A histidine on one of the target's helices sat where two loops of the binder met, with CDR1 and CDR3 both resting against it. The target was an XRE family transcriptional regulator from Enterobacteriaceae, and the binder was a nanobody. All structures and binding effects described here were predicted by computation, and none was measured.

Target sequence: MQLNDFLKAGGPKIRKALEQHLGISKSYLSQLATGRAAISPSRCIVIETFTDGKVSRSDMRPSDWAEIWPDYKPKNNTTVQEETD

Starting nanobody: EVQLVESGGGLVQPGGSLRLSCAASGFEIELFVVSWVRQAPGKGLEWIGRISLFGSLEYNPSLQSLVTISRDNSKNTLYLQMNSLRAEDTATYYCARLDLMDGRSDYWGQGTTVTVSS

Co-folded model of the target and the binder:
């Protein structure tokens, strides 16, 4: 699903949590969600993890996701790639 | 102030069961990715599993038959149920909040010690 639709459905509590995870302002998150600002590849991964895959990297970067992540499969992106150091 | 406090550790016999608790304060546990991690004496950290915002669970495949992670949002608390414990499960058990931007845990509890001994 699109990030803007996710945030509309999630309400202010979910939106504030995503702002905290990304370390960004409410205004900048709104710019990312509406397409006024590009979502960086690193933020795509954070948003995908935060939303449990509901907003995928291919949703956020439809024109170049395959170039950025050549091993990524859009339909099934659940992974165990996050590890503690 | 963000804090995580583990409890429920102790001495348990082989084959026994134990439920650990991780009480969170300063943040709503349901809005963050929180993991269980353990460290056996003289060894490195071993990831046990995590729970995500929407309740999605991921486990270390080598441990998934022995552990169950759950969360009680009304108590702001994460749980680790462990069954069929063995001496090799002797460790200090930590809960940790994942920083999604750097992929590392930014807040850790003090740990609770589990000793499995006959």

Numbering runs sequentially along each chain, with no antibody scheme. At the start, binder L31, F32 and L100 met that histidine, target H21. Binder E28 and E30 formed salt bridges with target K13, CDR2 lay around target F50 and D52, and CDR3 covered target L22 and V46.

The first mutant was S56→K in CDR2, where the serine had hydrogen-bonded to target D52. It was predicted to bind far better than the start and became the running best. The lysine made no steady contact, but the pose shifted. Binder L31 reached target I14 and binder F32 reached target A17 and Q20, while the E30 salt bridge and some packing elsewhere were lost. A positive charge near the acidic D52 may have helped without pairing directly.

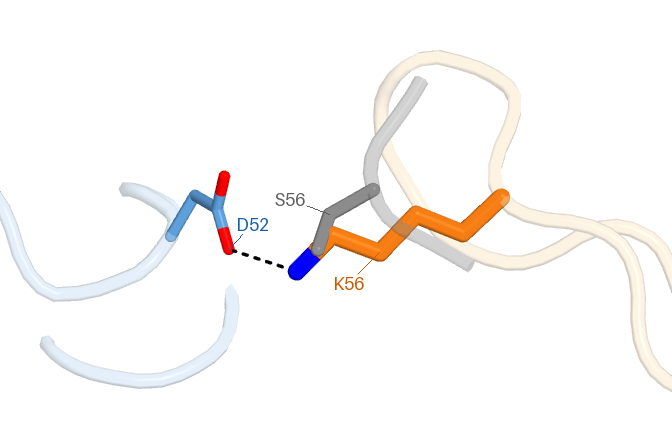
S56→K is shown beside target D52, with the old side chain gray, the new one orange and the target residue blue. The close-ups each come from a single predicted structure, whose polar contacts are dashed; the text follows the consensus of the predictions, so the two can differ.

Next came L31→M/F54→Y. The leucine had lain against target K13, I14 and A17, and the phenylalanine against target T51 and D52. The pair scored about level with the running best and was not kept. Methionine reproduced the leucine's contacts, and tyrosine added packing and a hydrogen bond to the backbone at target F50, while binder F32 lost target A17 and binder M101 lost target R43. Either both edits were tolerated or their effects cancelled.

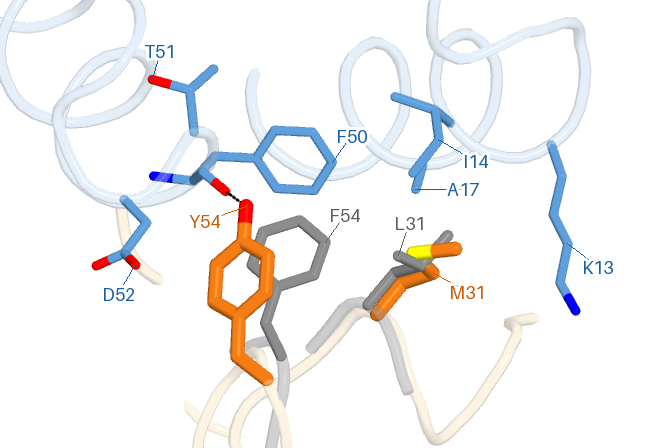
L31→M/F54→Y is shown with target K13, I14, A17, F50, T51 and D52.

F27→S/L31→G changed the same CDR1 leucine along with a phenylalanine that only grazed target Q20. This mutant ranked far worse, and the model could not place it reliably. Glycine left no side chain to cover the target helix, and serine may have deprived the loop of internal support, but the two effects could not be separated.

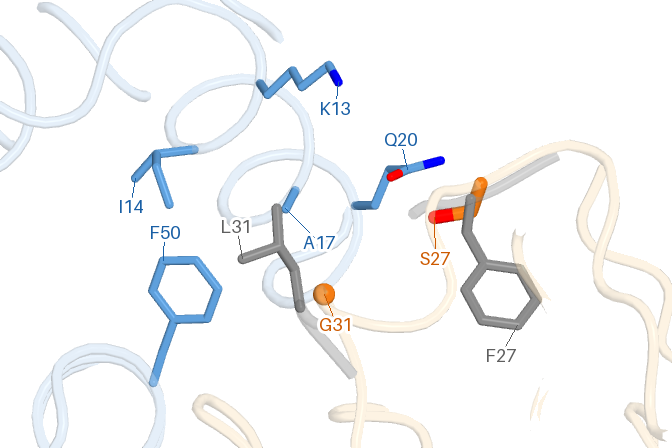
F27→S/L31→G appears with target K13, I14, A17, Q20 and F50.

In F27→L/M101→N, the same phenylalanine was replaced together with the CDR3 methionine that touched target L22, R43 and V46. By the model, the result was far less likely to bind, and no dependable pose emerged. A short, polar asparagine probably suited that largely nonpolar patch poorly, although the edit at binder position 27 may have contributed.

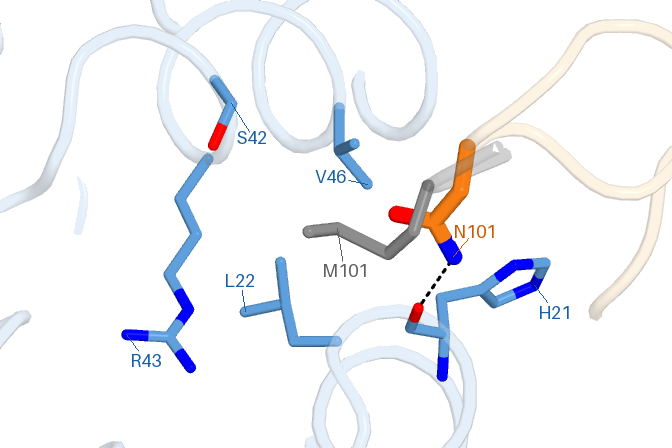
M101→N is drawn among target H21, L22, S42, R43 and V46.

F32→Y added a hydroxyl to a CDR1 ring that rested on target A17, Q20 and H21. It underperformed the running best in silico by a wide margin. The tyrosine kept only H21, and binder L31 lost target I14, though some starting contacts returned, including the E30 salt bridge. The hydroxyl may have been hard to accommodate against the helix.

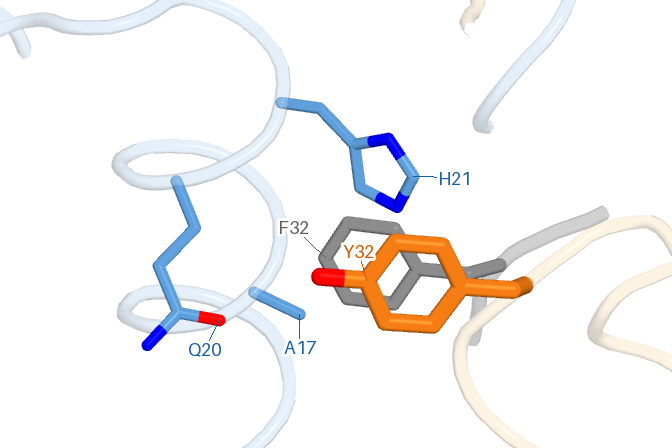
F32→Y is shown next to target A17, Q20 and H21.

E30→D/L53→V shortened two side chains, a glutamate with no steady contact and a CDR2 leucine lying on target T49 and F50. The mutant scored above the running best, and both edits were carried forward. Valine kept F50, and aspartate found no lasting partner. In a shifted pose, CDR1 gave up some packing while the framework met the target's tail, with binder S35 and W47 hydrogen-bonding to target E82 and binder L45 touching target T84. Neither edit could be credited alone.

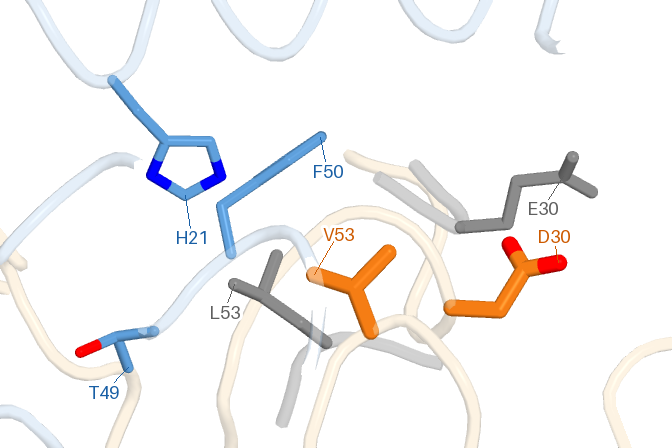
E30→D/L53→V appears with target H21, T49 and F50.

L98→Y replaced a CDR3 leucine that leaned on target E82. Predicted binding was worse. The tyrosine held no steady contact, and the framework's links to the tail disappeared, although binder L100 gained target T49. The larger ring may have fitted poorly at the base of the loop.

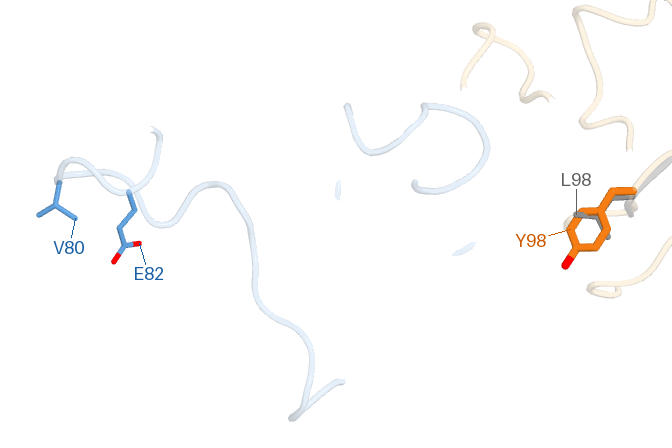
L98→Y is drawn near target V80 and E82.

S52→G removed a CDR2 side chain that hydrogen-bonded to target D52. This mutant outperformed the running best in silico and took its place. The glycine hardly met D52, but the pose moved so that the backbone of binder V53 and F54 hydrogen-bonded to that aspartate, with F54 also packing against it. Glycine probably gave the loop the room or flexibility to present its main chain. The framework's tail contacts were lost here too, which suggested they were dispensable.

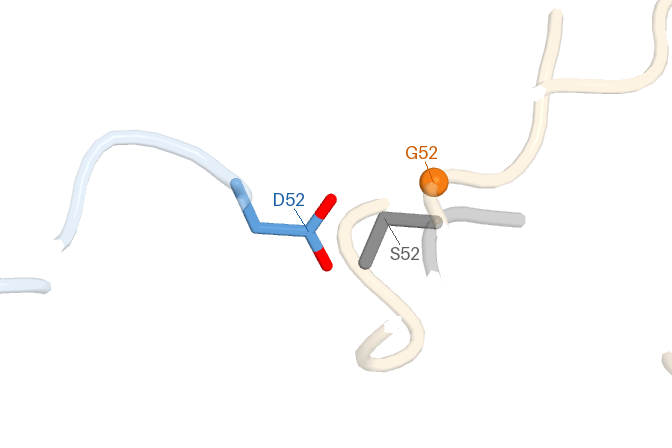
Binder S52→G is shown beside target D52.

L100→Y altered the CDR3 leucine seated among target H21, V46, T49 and F50. It scored far below the new running best. The tyrosine touched the same residues, but neighbouring binder M101 lost target V46. A bulky ring with a polar tip probably fitted this hollow badly, a reminder that keeping the same neighbours does not guarantee the same fit.

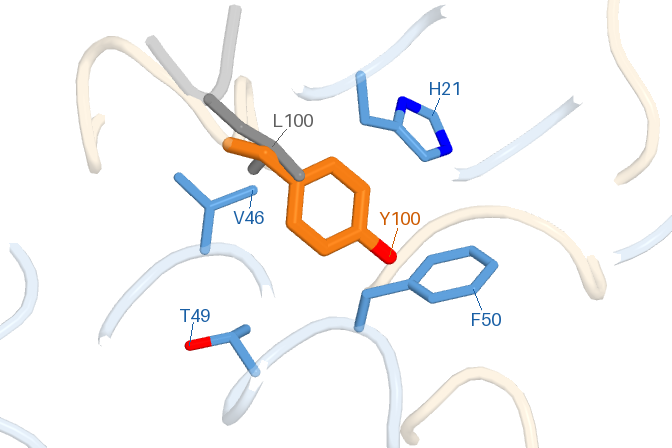
L100→Y appears among target H21, V46, T49 and F50.

One position along, M101→F exchanged the methionine that covered target L22 and V46. The mutant was predicted to bind worse. Phenylalanine reached both residues, but the pose shifted, perhaps because a rigid ring could not adapt to the surface as the flexible methionine had.

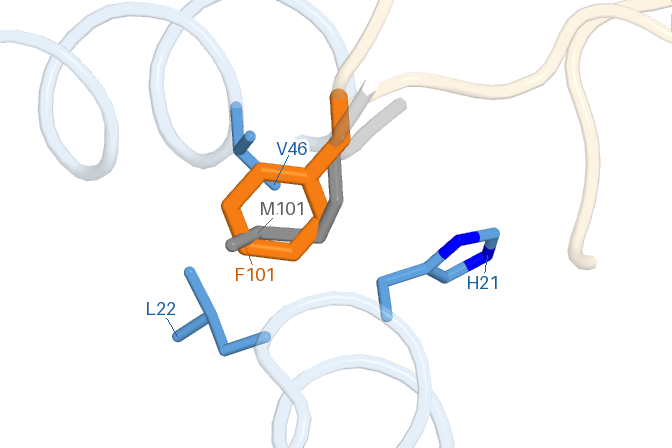
M101→F is shown with target H21, L22 and V46.

G52→N/L100→M changed the glycine that skimmed target D52 and the leucine set against target H21, V46, T49 and F50. The combination ranked far worse and gave no trustworthy pose. Asparagine may have crowded the CDR2 backbone away from the aspartate, methionine may have filled the hollow less well, or both.

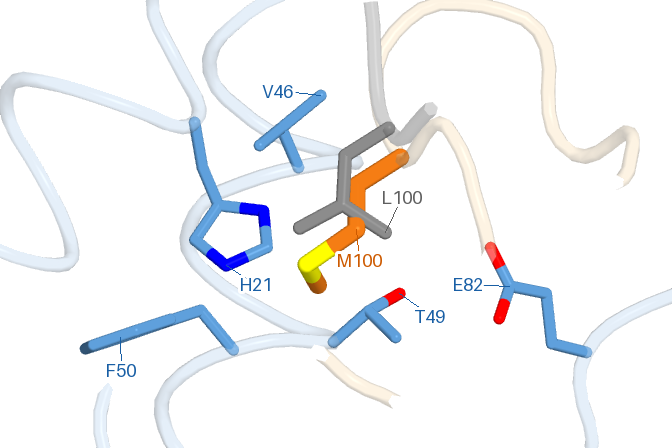
L100→M is drawn with target H21, V46, T49, F50 and E82.

L100→S changed that leucine alone, in the same hollow between target H21 and F50. By the model, this mutant was far less likely to bind. With no reliable pose there were no contacts to compare, but a small polar side chain would be expected to forfeit most of the leucine's nonpolar packing.

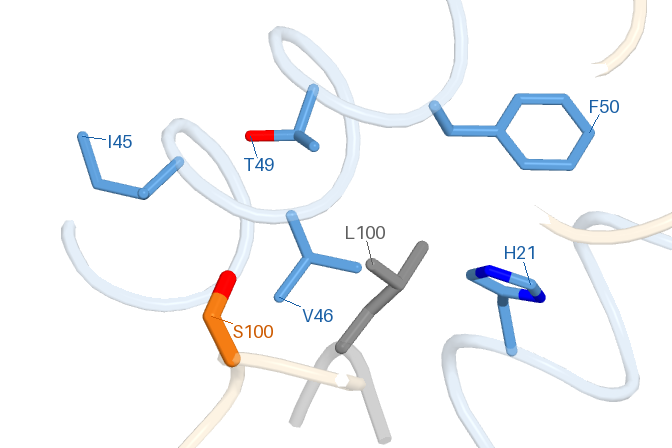
L100→S appears with target H21, I45, V46, T49 and F50.

G55→H added a side chain to a CDR2 residue whose backbone hydrogen-bonded to target D52. It underperformed in silico. The hydrogen bond survived, so the contacts did not explain the drop. Glycine allows backbone angles that are costly for other residues, and this turn may have relied on them.

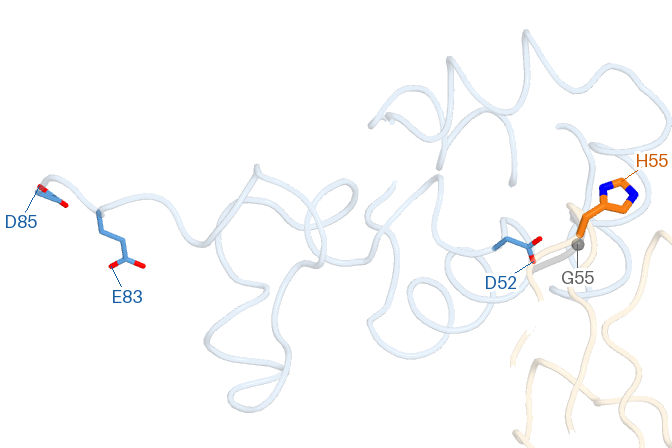
G55→H is shown near target D52, E83 and D85.

L100→E put an acid where the leucine had met target H21, V46, T49 and F50. Binding was predicted to be far worse, and the model settled on no convincing pose. Burying a charge among mostly nonpolar neighbours is costly. Together with the tyrosine and serine results, this suggested that the site was selective for both size and hydrophobicity.

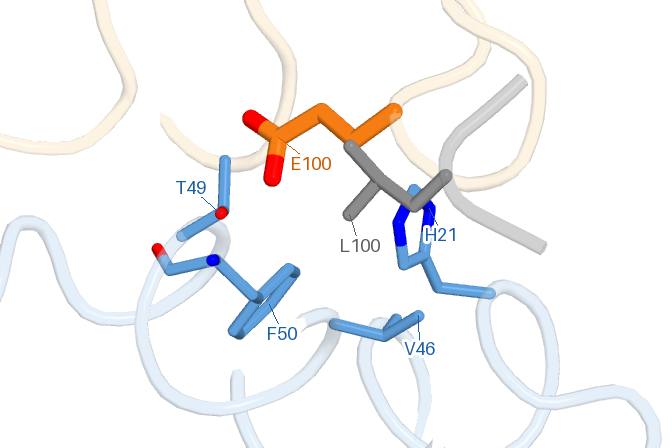
L100→E is drawn among target H21, V46, T49 and F50.

F54→V replaced the CDR2 ring that touched target F6, I14, T51, D52 and K54. The mutant ranked worse than the running best. In a shifted pose, valine kept the backbone hydrogen bond to D52 and most of those neighbours, but no longer reached I14. It was probably too short to fill the space the ring had occupied.

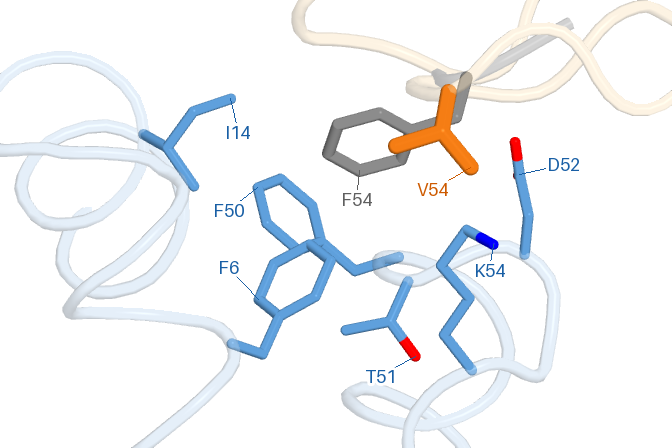
Binder F54→V appears with target F6, I14, F50, T51, D52 and K54.

K56→E reversed the charge of a residue that by now lay against target D52 and hydrogen-bonded to it through the backbone. It scored far below the running best. The glutamate sat close to the like-charged aspartate, the pose moved, and binder V53 and F54 lost their backbone bonds to it. Repulsion was the likely cause, consistent with lysine's earlier advantage over serine.

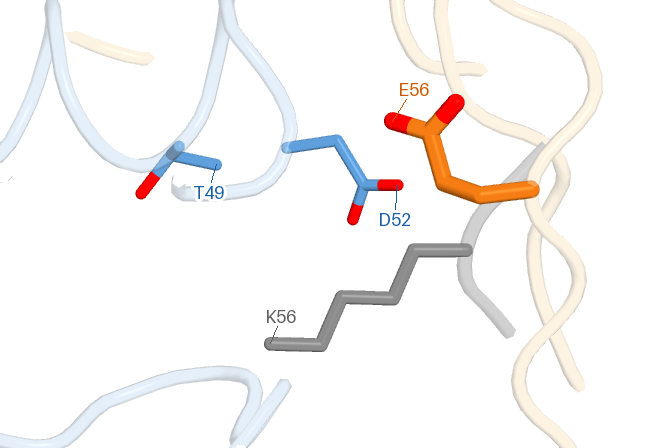
K56→E is shown beside target T49 and D52.

L57→F enlarged a CDR2 residue that had no lasting contact with the target. The model made this mutant less likely to bind. The phenylalanine found no steady partner either, so the contacts left the result unexplained.

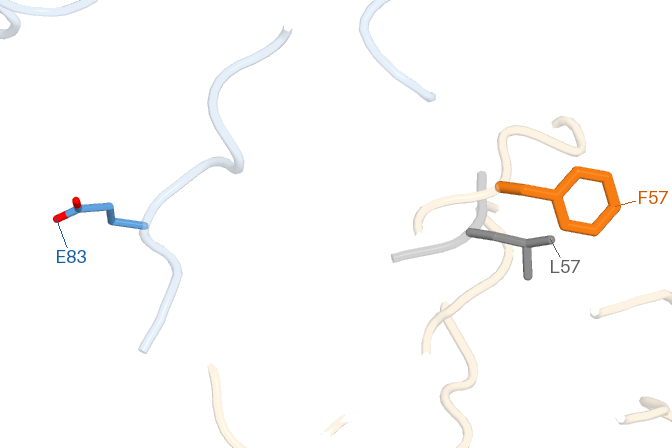
L57→F is drawn with target E83.

The best design overall carried E30→D/S52→G/L53→V/S56→K. It was predicted to bind far better than the start, with a confidently modelled interface.

Its sequence: EVQLVESGGGLVQPGGSLRLSCAASGFEIDLFVVSWVRQAPGKGLEWIGRIGVFGKLEYNPSLQSLVTISRDNSKNTLYLQMNSLRAEDTATYYCARLDLMDGRSDYWGQGTTVTVSS

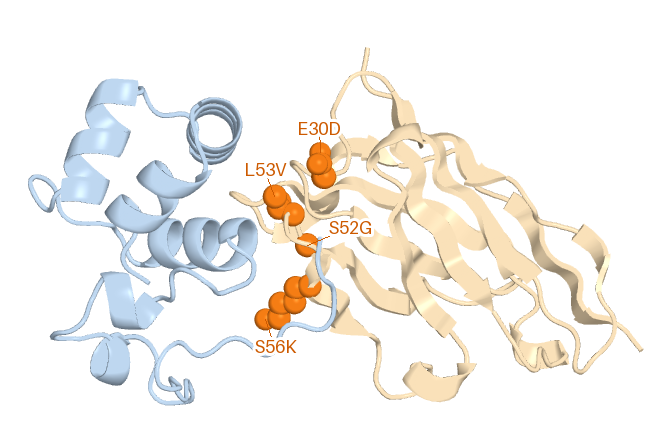
The whole final complex is shown with the target pale blue, the binder pale orange and the side chains that differ from the start as orange spheres.

The predictions favored a binder that held target D52 with the CDR2 backbone, from V53 through K56. That arrangement did best with glycine at binder positions 52 and 55, a large aromatic ring at 54 reaching target F6 and I14, and lysine at 56. Binder V53 covered target F50, though its benefit was never separated from that of D30. In CDR3, the preference was for leucine at 100, among target H21, V46, T49 and F50, and a flexible, nonpolar methionine at 101 over target L22 and V46. CDR1 completed the interface, with E28 paired to target K13, a nonpolar residue at 31 on target K13 and A17, and phenylalanine at 32 against target H21.

The predictions weighed most heavily against an acid at binder position 56, tyrosine at 32, and a small polar, charged or aromatic residue at 100. They also strongly disfavored replacing binder F27 while stripping the nonpolar side chain from 31 or 101. Rings at binder positions 55, 57, 98 and 101, and a smaller side chain at 54, carried lesser but clear predicted costs.